A binder for this site on the PIN domain nuclease of Acinetobacter, a toxin-antitoxin component, has to cope with mixed chemistry. Hydrophobic side chains lie among acidic glutamates, and the helices give way to loops with exposed backbone groups, so one small surface presents both grease to cover and polar atoms to satisfy.

The target sequence: MRILIDTHILLWALHAPEKLSEKQIHALENSANQIFVSSISIAELMIKCSIGKLQIDGNLLDFVQQLGFEYLDYNAQSAMGLKDLPFIHRDPFDRMLITQANYHHCILMSNDEVIQRYDCKVF

The starting design, a 66-residue minibinder: VSEEWRRLRRRLERLLREAPVRSLQVRRSAVFARLYLARSGDDGRPLPISDLRRIYESIRRAAAAQ

Predicted starting complex, target first:
């Protein structure tokens, strides 16, 4: 499977893997799966760090590299998808991740039930 | 925590030290196992024994397959 993880899944994998379901952990461990980390999720985490709402110990990029996860940059073609994406809302980062997952033909891994209301493949 | 829990934790720690990391499967499983062990006790709650057993068996199977 080609799996794009959302920002909360990335943060839990880094700090609190016990908050991930058994199915989620198994999918992230499985070497047959390509696991993608969005530049949007990196930006969201760095913004939270810069305003003092989050502290990440260690090197986030080294953690992603150790797990053999792959980065996806948020490109213009993915961003064009926001125009026609319904505004069910709430978090602009989630909406960008949905457009990225659709553009790259990824399954989006998330616990957010609102994402399931979009036309998006959800893990 | 029970004595069974402590024995299983020690077995997992030994497996993590001694198993060669030659595949992406073992590498991913080992990173997650170390994070689970580091989290045990941080919030005052040790990992349930069923989760510890699952983690141990996951790495053991992945290591045997490489």
């Amino acid at each position: 499977m080609r799996i794009l993880i959302d920002t909360h899944i990335l943060l839990w994998a880094l700090h609190a893997p016990e908050k991930l379901s058994e199915k989620q952990i198994h999918a992230l461990e499985n070497s047959a799966n390509q696991i993608f980390v969005s530049s949007i999720s990196i930006a969201e985490l760095m913004i939270k760090c810069s305003i003092g709402k989050l502290q990440i110990d260690g090197n986030l990029l080294d953690f992603v590299q150790q797990l053999g996860f792959e980065y996806l940059d948020y490109n213009a073609q993915s961003a064009m998808g926001l125009k026609d994406l319904p505004f069910i809302h709430r978090d602009p980062f989630d909406r960008m991740l949905i457009t990225q997952a659709n553009y790259h033909h990824c399954i989006l891994m998330s616990n957010d039930e609102v994402i399931q209301r979009y036309d998006c493949k959800v893990f | 925590v029970s004595e069974e829990w402590r024995r299983l934790r020690r077995r997992l720690e030994r497996l993590l030290r001694e198993a060669p990391v030659r595949s992406l499967q073992v590498r991913r499983s080992a990173v997650f196992a170390r994070l689970y062990l580091a989290r045990s006790g941080d919030d005052g709650r040790p990992l349930p024994i069923s989760d510890l057993r699952r983690i141990y068996e996951s790495i053991r199977r992945a290591a045997a397959a490489q």

All structures and binding effects here come from computation, and none has been measured.

The binder meets the target mainly through its second helix. At one end, binder Leu24, Gln25, Arg27 and Arg28 face the target's loops around Ser31 and Gly68. In the middle, binder Val31, Phe32 and Leu35 cover a hydrophobic patch that includes target Ala13, Leu28, Phe63 and Leu67. Farther along, binder Tyr36 and Arg39 meet target Pro17 and Glu18, while the third helix reaches target Glu22 and Glu29. Each variant is built on the running best and compared with it.

Benchmarked against the starting design, the R39N/R54K variant ranks about equally for predicted binding. Binder Arg39, on the second helix, forms a salt bridge with target Glu18 and a hydrogen bond to the His15 backbone. Asparagine keeps the backbone bond and holds Glu18 by a neutral hydrogen bond. On the third helix, lysine forms a salt bridge with target Glu22, where Arg54 only rested against it. Elsewhere, binder Phe32 gains contact with target Pro17, while binder Tyr36 and Ser58 lose hydrogen bonds. The gains and losses may cancel, and neither swap is kept.

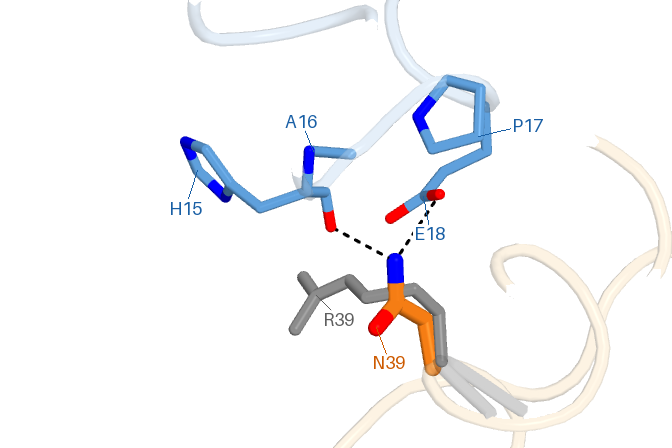
R39N beside target His15, Ala16, Pro17 and Glu18, with the old side chain in gray, the new one in orange and the target's residues in blue. Throughout, dashed lines are the polar contacts of just the one model drawn; the description keeps to bonds found in a majority of the models.

After R28F, the binder likely binds far more loosely, and no reliable bound structure emerges. Binder Arg28 lies against target Glu29, Leu67 and Phe69 and hydrogen-bonds to the backbone of Asn30, Asn33, Leu67 and Gly68. Its guanidinium group is well suited to bridging backbone carbonyls. A phenyl ring donates no hydrogen bonds, which probably leaves those loops unsatisfied.

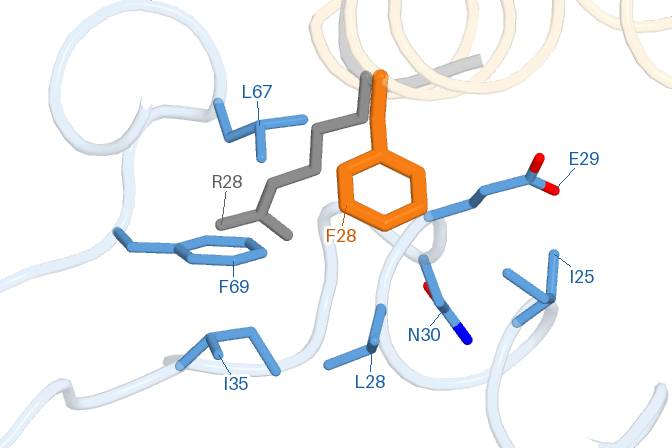
R28F laid onto the earlier design's pose, near target Ile25, Leu28, Glu29, Asn30, Leu67 and Phe69.

With Q25E/R28M, predicted binding goes down sharply. Binder Gln25 hydrogen-bonds to the backbone of target Glu29 and Ser31, and glutamate replaces its donor group with a negative charge near an acidic residue. Methionine removes the donors at position 28 as well. The complex cannot be modelled with confidence, and this pair alone does not show which swap matters more.

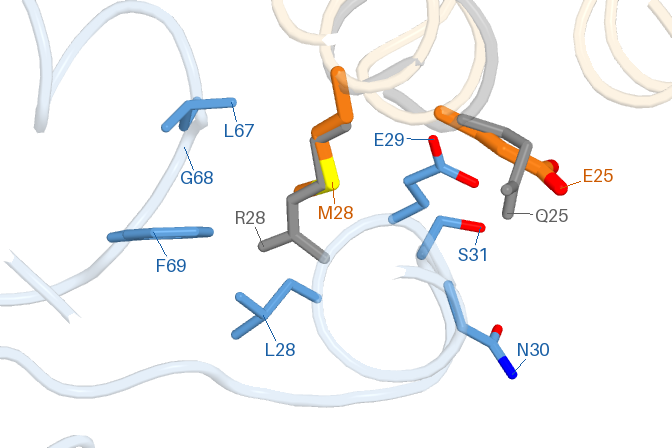
Q25E/R28M laid onto the earlier design's pose, near target Glu29, Asn30, Ser31, Leu67 and Gly68.

Relative to the running best, R28M alone greatly weakens the modelled association with the target. Again there is no dependable pose, so this swap is damaging even without Q25E. Methionine is long and flexible like arginine, which suggests that reach and packing cannot stand in for the polar tip.

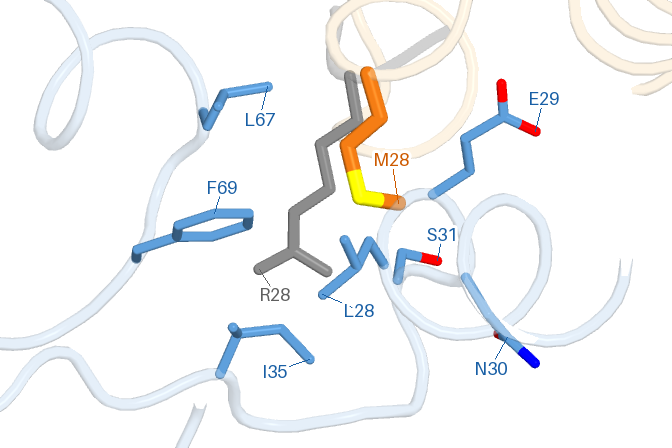
R28M laid onto the earlier design's pose, near target Leu28, Glu29, Asn30, Ser31, Leu67 and Phe69.

The L47H variant ranks level with the running best for predicted binding. Binder Leu47 sits in the loop between the second and third helices and only grazes target Glu18. Histidine makes no lasting contact, so little appears to be at stake, and leucine stays.

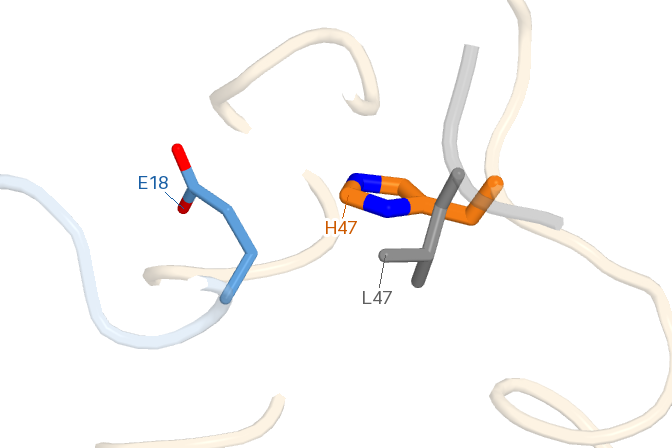
L47H beside target Glu18.

After S29K/L35F, the binder likely binds much more loosely. On the second helix, binder Ser29 just brushes target Glu29, while Leu35 fits against target Pro17 and Phe63. Lysine might be expected to suit the glutamate, but the variant has no trustworthy placement. The rigid phenyl ring may crowd a space that fits leucine, although the two swaps cannot be judged separately.

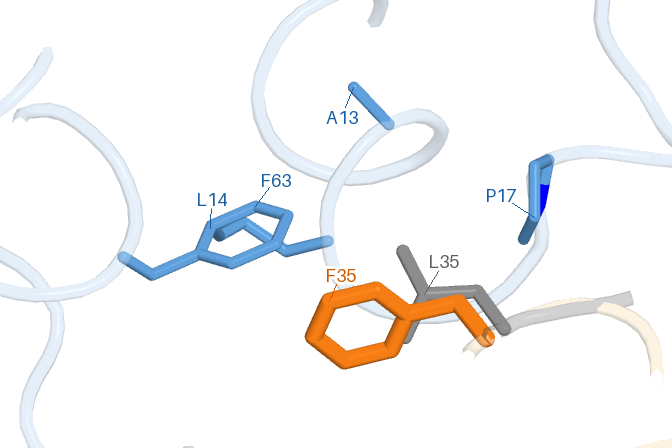
L35F among target Ala13, Leu14, Pro17 and Phe63.

With R39T, predicted binding goes down. Threonine still hydrogen-bonds to target Glu18, but both the salt bridge and the bond to the His15 backbone are gone. The earlier asparagine also lacked a charge yet still reached that backbone, so reach may matter here, though that comparison is clouded by the accompanying R54K.

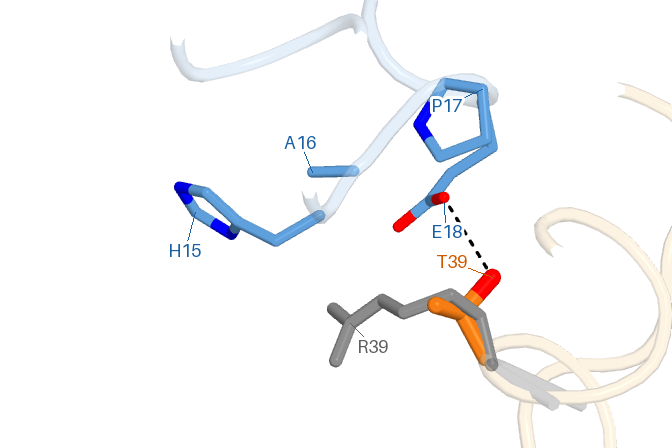
R39T beside target His15, Ala16, Pro17 and Glu18.

Relative to the running best, S29V/Y36F strengthens the modelled association. Valine settles against target Glu29, which serine hardly reached. Binder Phe36 gives up the tyrosine's hydrogen bond to the target Pro17 backbone, but stays against Pro17 and Glu18 and adds Ile25. Binder Leu35 loses contact with Pro17, and binder Ser58 loses its hydrogen bond to Glu29. Better nonpolar packing plausibly outweighs these losses, though neither swap can be credited alone. Both are carried forward in the new running best.

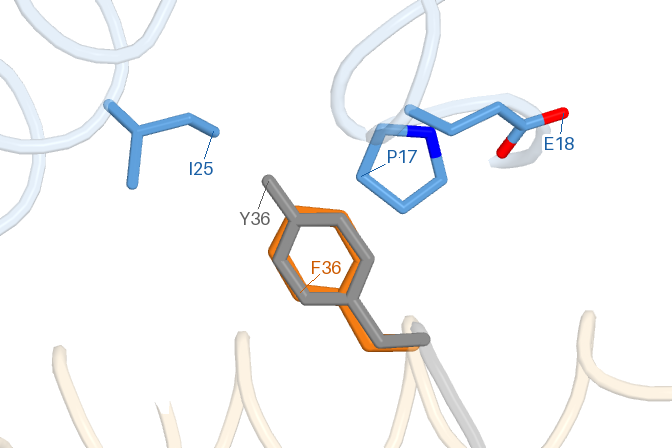
Y36F beside target Pro17, Glu18 and Ile25.

Benchmarked against this new running best, the L24Y variant ranks far lower for predicted binding. Binder Leu24, early in the second helix, rests on target Ser31. With tyrosine, the bound arrangement becomes uncertain. A large ring may fit poorly against this loop, but the one known contact does not explain so large a drop.

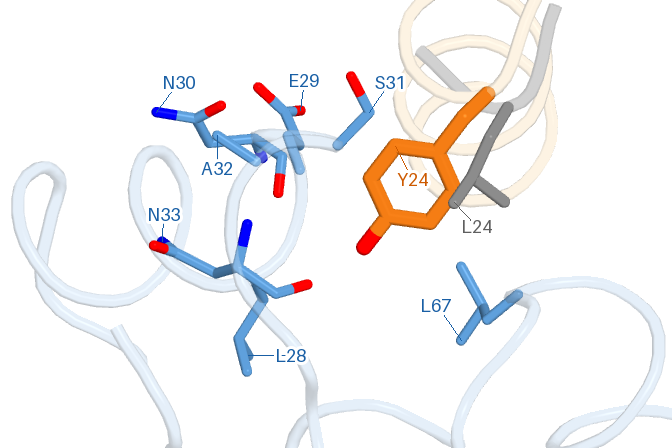
L24Y laid onto the earlier design's pose, near target Glu29, Asn30, Ser31, Ala32, Asn33 and Leu67.

After L24K/R27E, the binder likely binds far more loosely, with no convincing pose. Lysine puts a charge where leucine covered target Ser31. Binder Arg27 lies along target Gln66 and hydrogen-bonds to its backbone, a donor role that glutamate cannot fill. Either swap, or both, could be responsible.

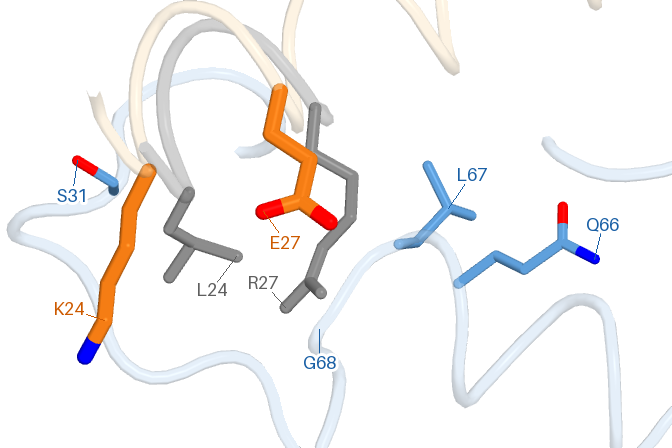
L24K/R27E near target Ser31, Gln66, Leu67 and Gly68.

With Q25T/R54S, predicted binding goes down steeply, and the binder cannot be placed reliably. In the running best, binder Gln25 bonds to the backbone of target Glu29 and Ser31 and to the Ser31 side chain, while binder Arg54 forms a salt bridge with target Glu22. Both replacements are polar but short, and probably fall short of these partners.

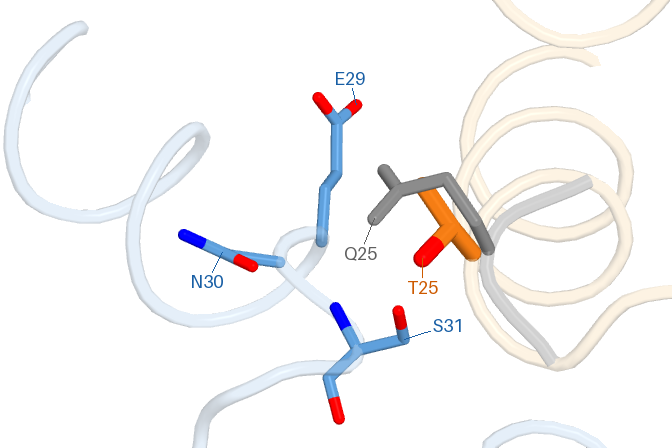
Q25T laid onto the earlier design's pose, near target Glu29, Asn30 and Ser31.

Relative to the running best, S58R strengthens the predicted association. Binder Ser58, on the third helix, has no stable contact with the target at this stage. Arginine spans the gap, lying against target Ile25 and forming a salt bridge with Glu29. A carbon chain with a positive tip seems well matched to a hydrophobic residue beside an acid. The swap joins the running best.

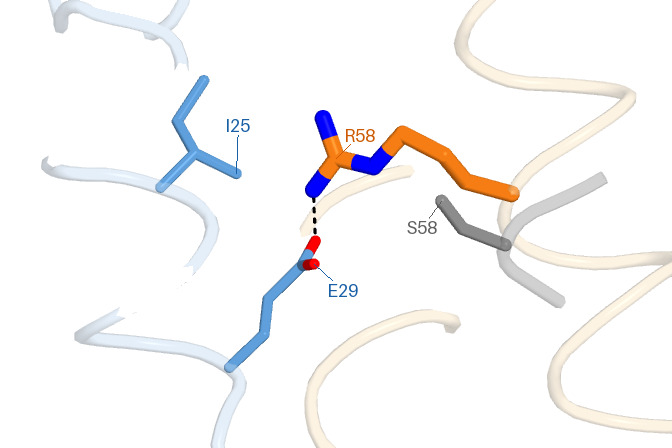
S58R beside target Ile25 and Glu29.

The I55A variant ranks about equally with the running best for predicted binding. Neither isoleucine nor alanine at this third-helix position keeps contact with the target, which fits the lack of an effect. The swap is not adopted here.

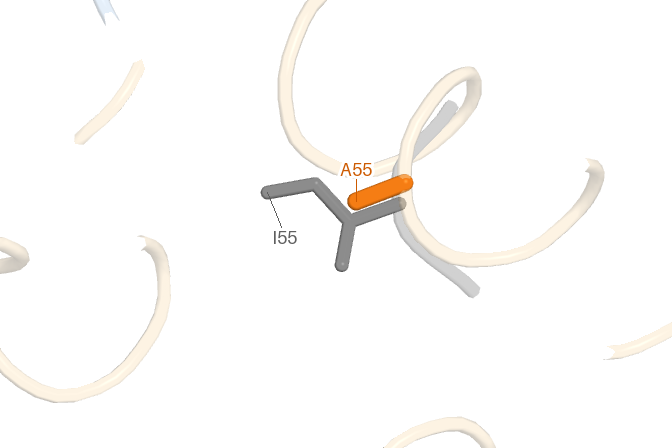
I55A, with no target residue close enough to be drawn.

After Q25L/V29H, the binder likely binds much more loosely. Leucine cannot make the hydrogen bonds that binder Gln25 offers to target Glu29 and Ser31, and histidine puts a larger, polar ring where binder Val29 sits against Glu29. No credible complex is modelled, so the share of each swap is unknown.

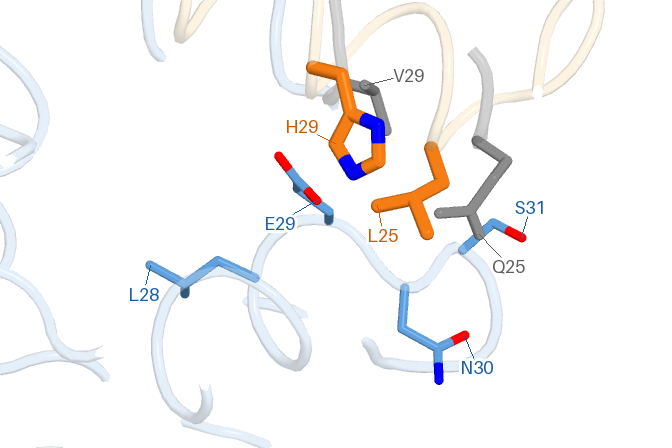
Q25L/V29H laid onto the earlier design's pose, near target Leu28, Glu29, Asn30 and Ser31.

With R28I, predicted binding goes down sharply, and the pose is again unresolved. Isoleucine is short and branched, with nothing to offer the backbone of target Asn30, Asn33, Leu67 and Gly68. Aromatic, flexible and branched hydrophobes all fare alike at binder position 28, which points to the loss of arginine's charged, hydrogen-bonding group as the common cause.

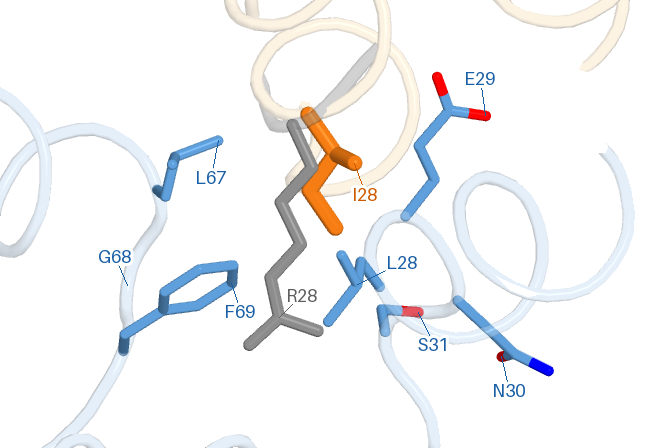
R28I laid onto the earlier design's pose, near target Glu29, Asn30, Ser31, Leu67, Gly68 and Phe69.

Relative to the running best, L24A/I59V weakens the modelled association. Alanine scarcely reaches target Ser31, which leucine covered, and binder position 59, on the third helix, stays clear of the target with either residue. Binder Arg28 gains a hydrogen bond to the target Leu28 backbone, evidently not enough to compensate. Lost packing at position 24 is the likelier cause, but an indirect effect of I59V remains possible.

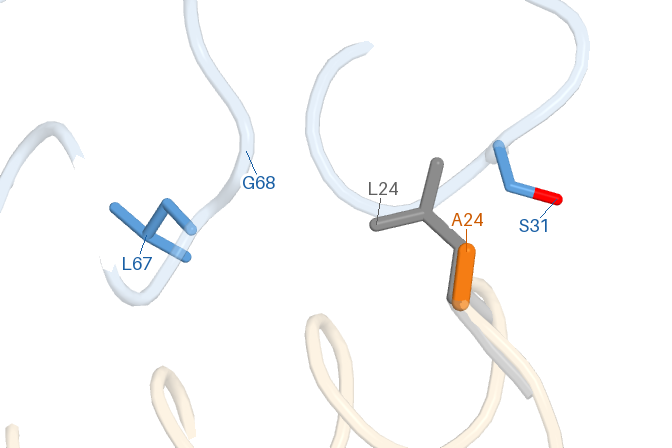
L24A near target Ser31, Leu67 and Gly68.

Benchmarked against the running best, the D43E/I55A variant ranks higher for predicted binding. Neither binder position holds a contact with the target before or after. The changes appear in the loop that carries Glu43: binder Arg45 now hydrogen-bonds to the target His15 backbone and forms a salt bridge with Glu18, and binder Leu47 comes to rest on Glu18. The swaps may let this loop settle closer to the target. I55A alone made little difference, so the gain seems to need D43E, by itself or in combination. Both are kept.

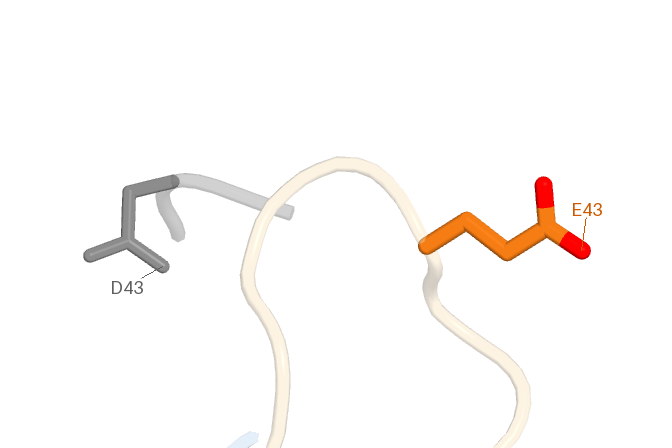
D43E with the old binder laid onto the new pose, and no target residue close enough to be drawn.

The best design overall carries S29V/Y36F/D43E/I55A/S58R. Its predicted binding is far better than that of the starting design, and its interface is modelled with confidence.

The final sequence: VSEEWRRLRRRLERLLREAPVRSLQVRRVAVFARLFLARSGDEGRPLPISDLRRAYERIRRAAAAQ

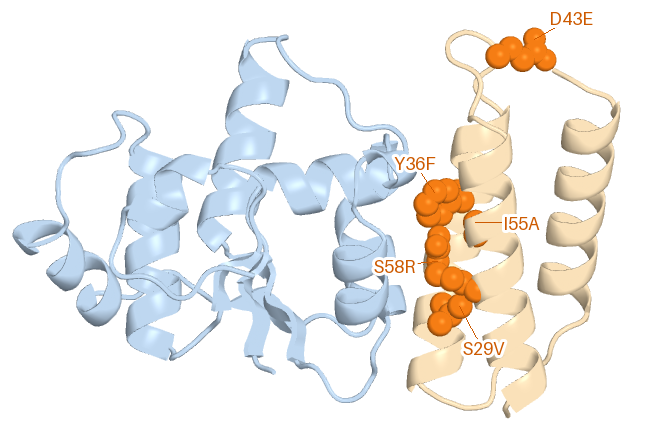
The whole final complex, with the target in pale blue, the binder in pale orange and the side chains that differ from the start as orange spheres.

For this target, the predictions favor long hydrogen-bond donors facing the loop backbones. The clearest case is binder Arg28. Gln25 and Arg27 play similar roles, though they are only ever changed alongside other residues. The predictions also favor a hydrophobic face of well-matched sizes: leucine at binder positions 24 and 35, valine at 29 and 31, and phenylalanine at 32 and 36, with Val31 and Phe32 supported by their contacts alone.

Around that face, the favored design meets the target's acids with long, positive side chains: binder Arg39 and Arg45 at Glu18, Arg54 at Glu22, and Arg58 at Glu29. The swaps to avoid, by these predictions, are hydrophobes at binder position 28, tyrosine at 24 and threonine at 39. Combinations that remove the donors at 25 or 27, shrink Leu24, or add bulk at 29 and 35 are also disfavored.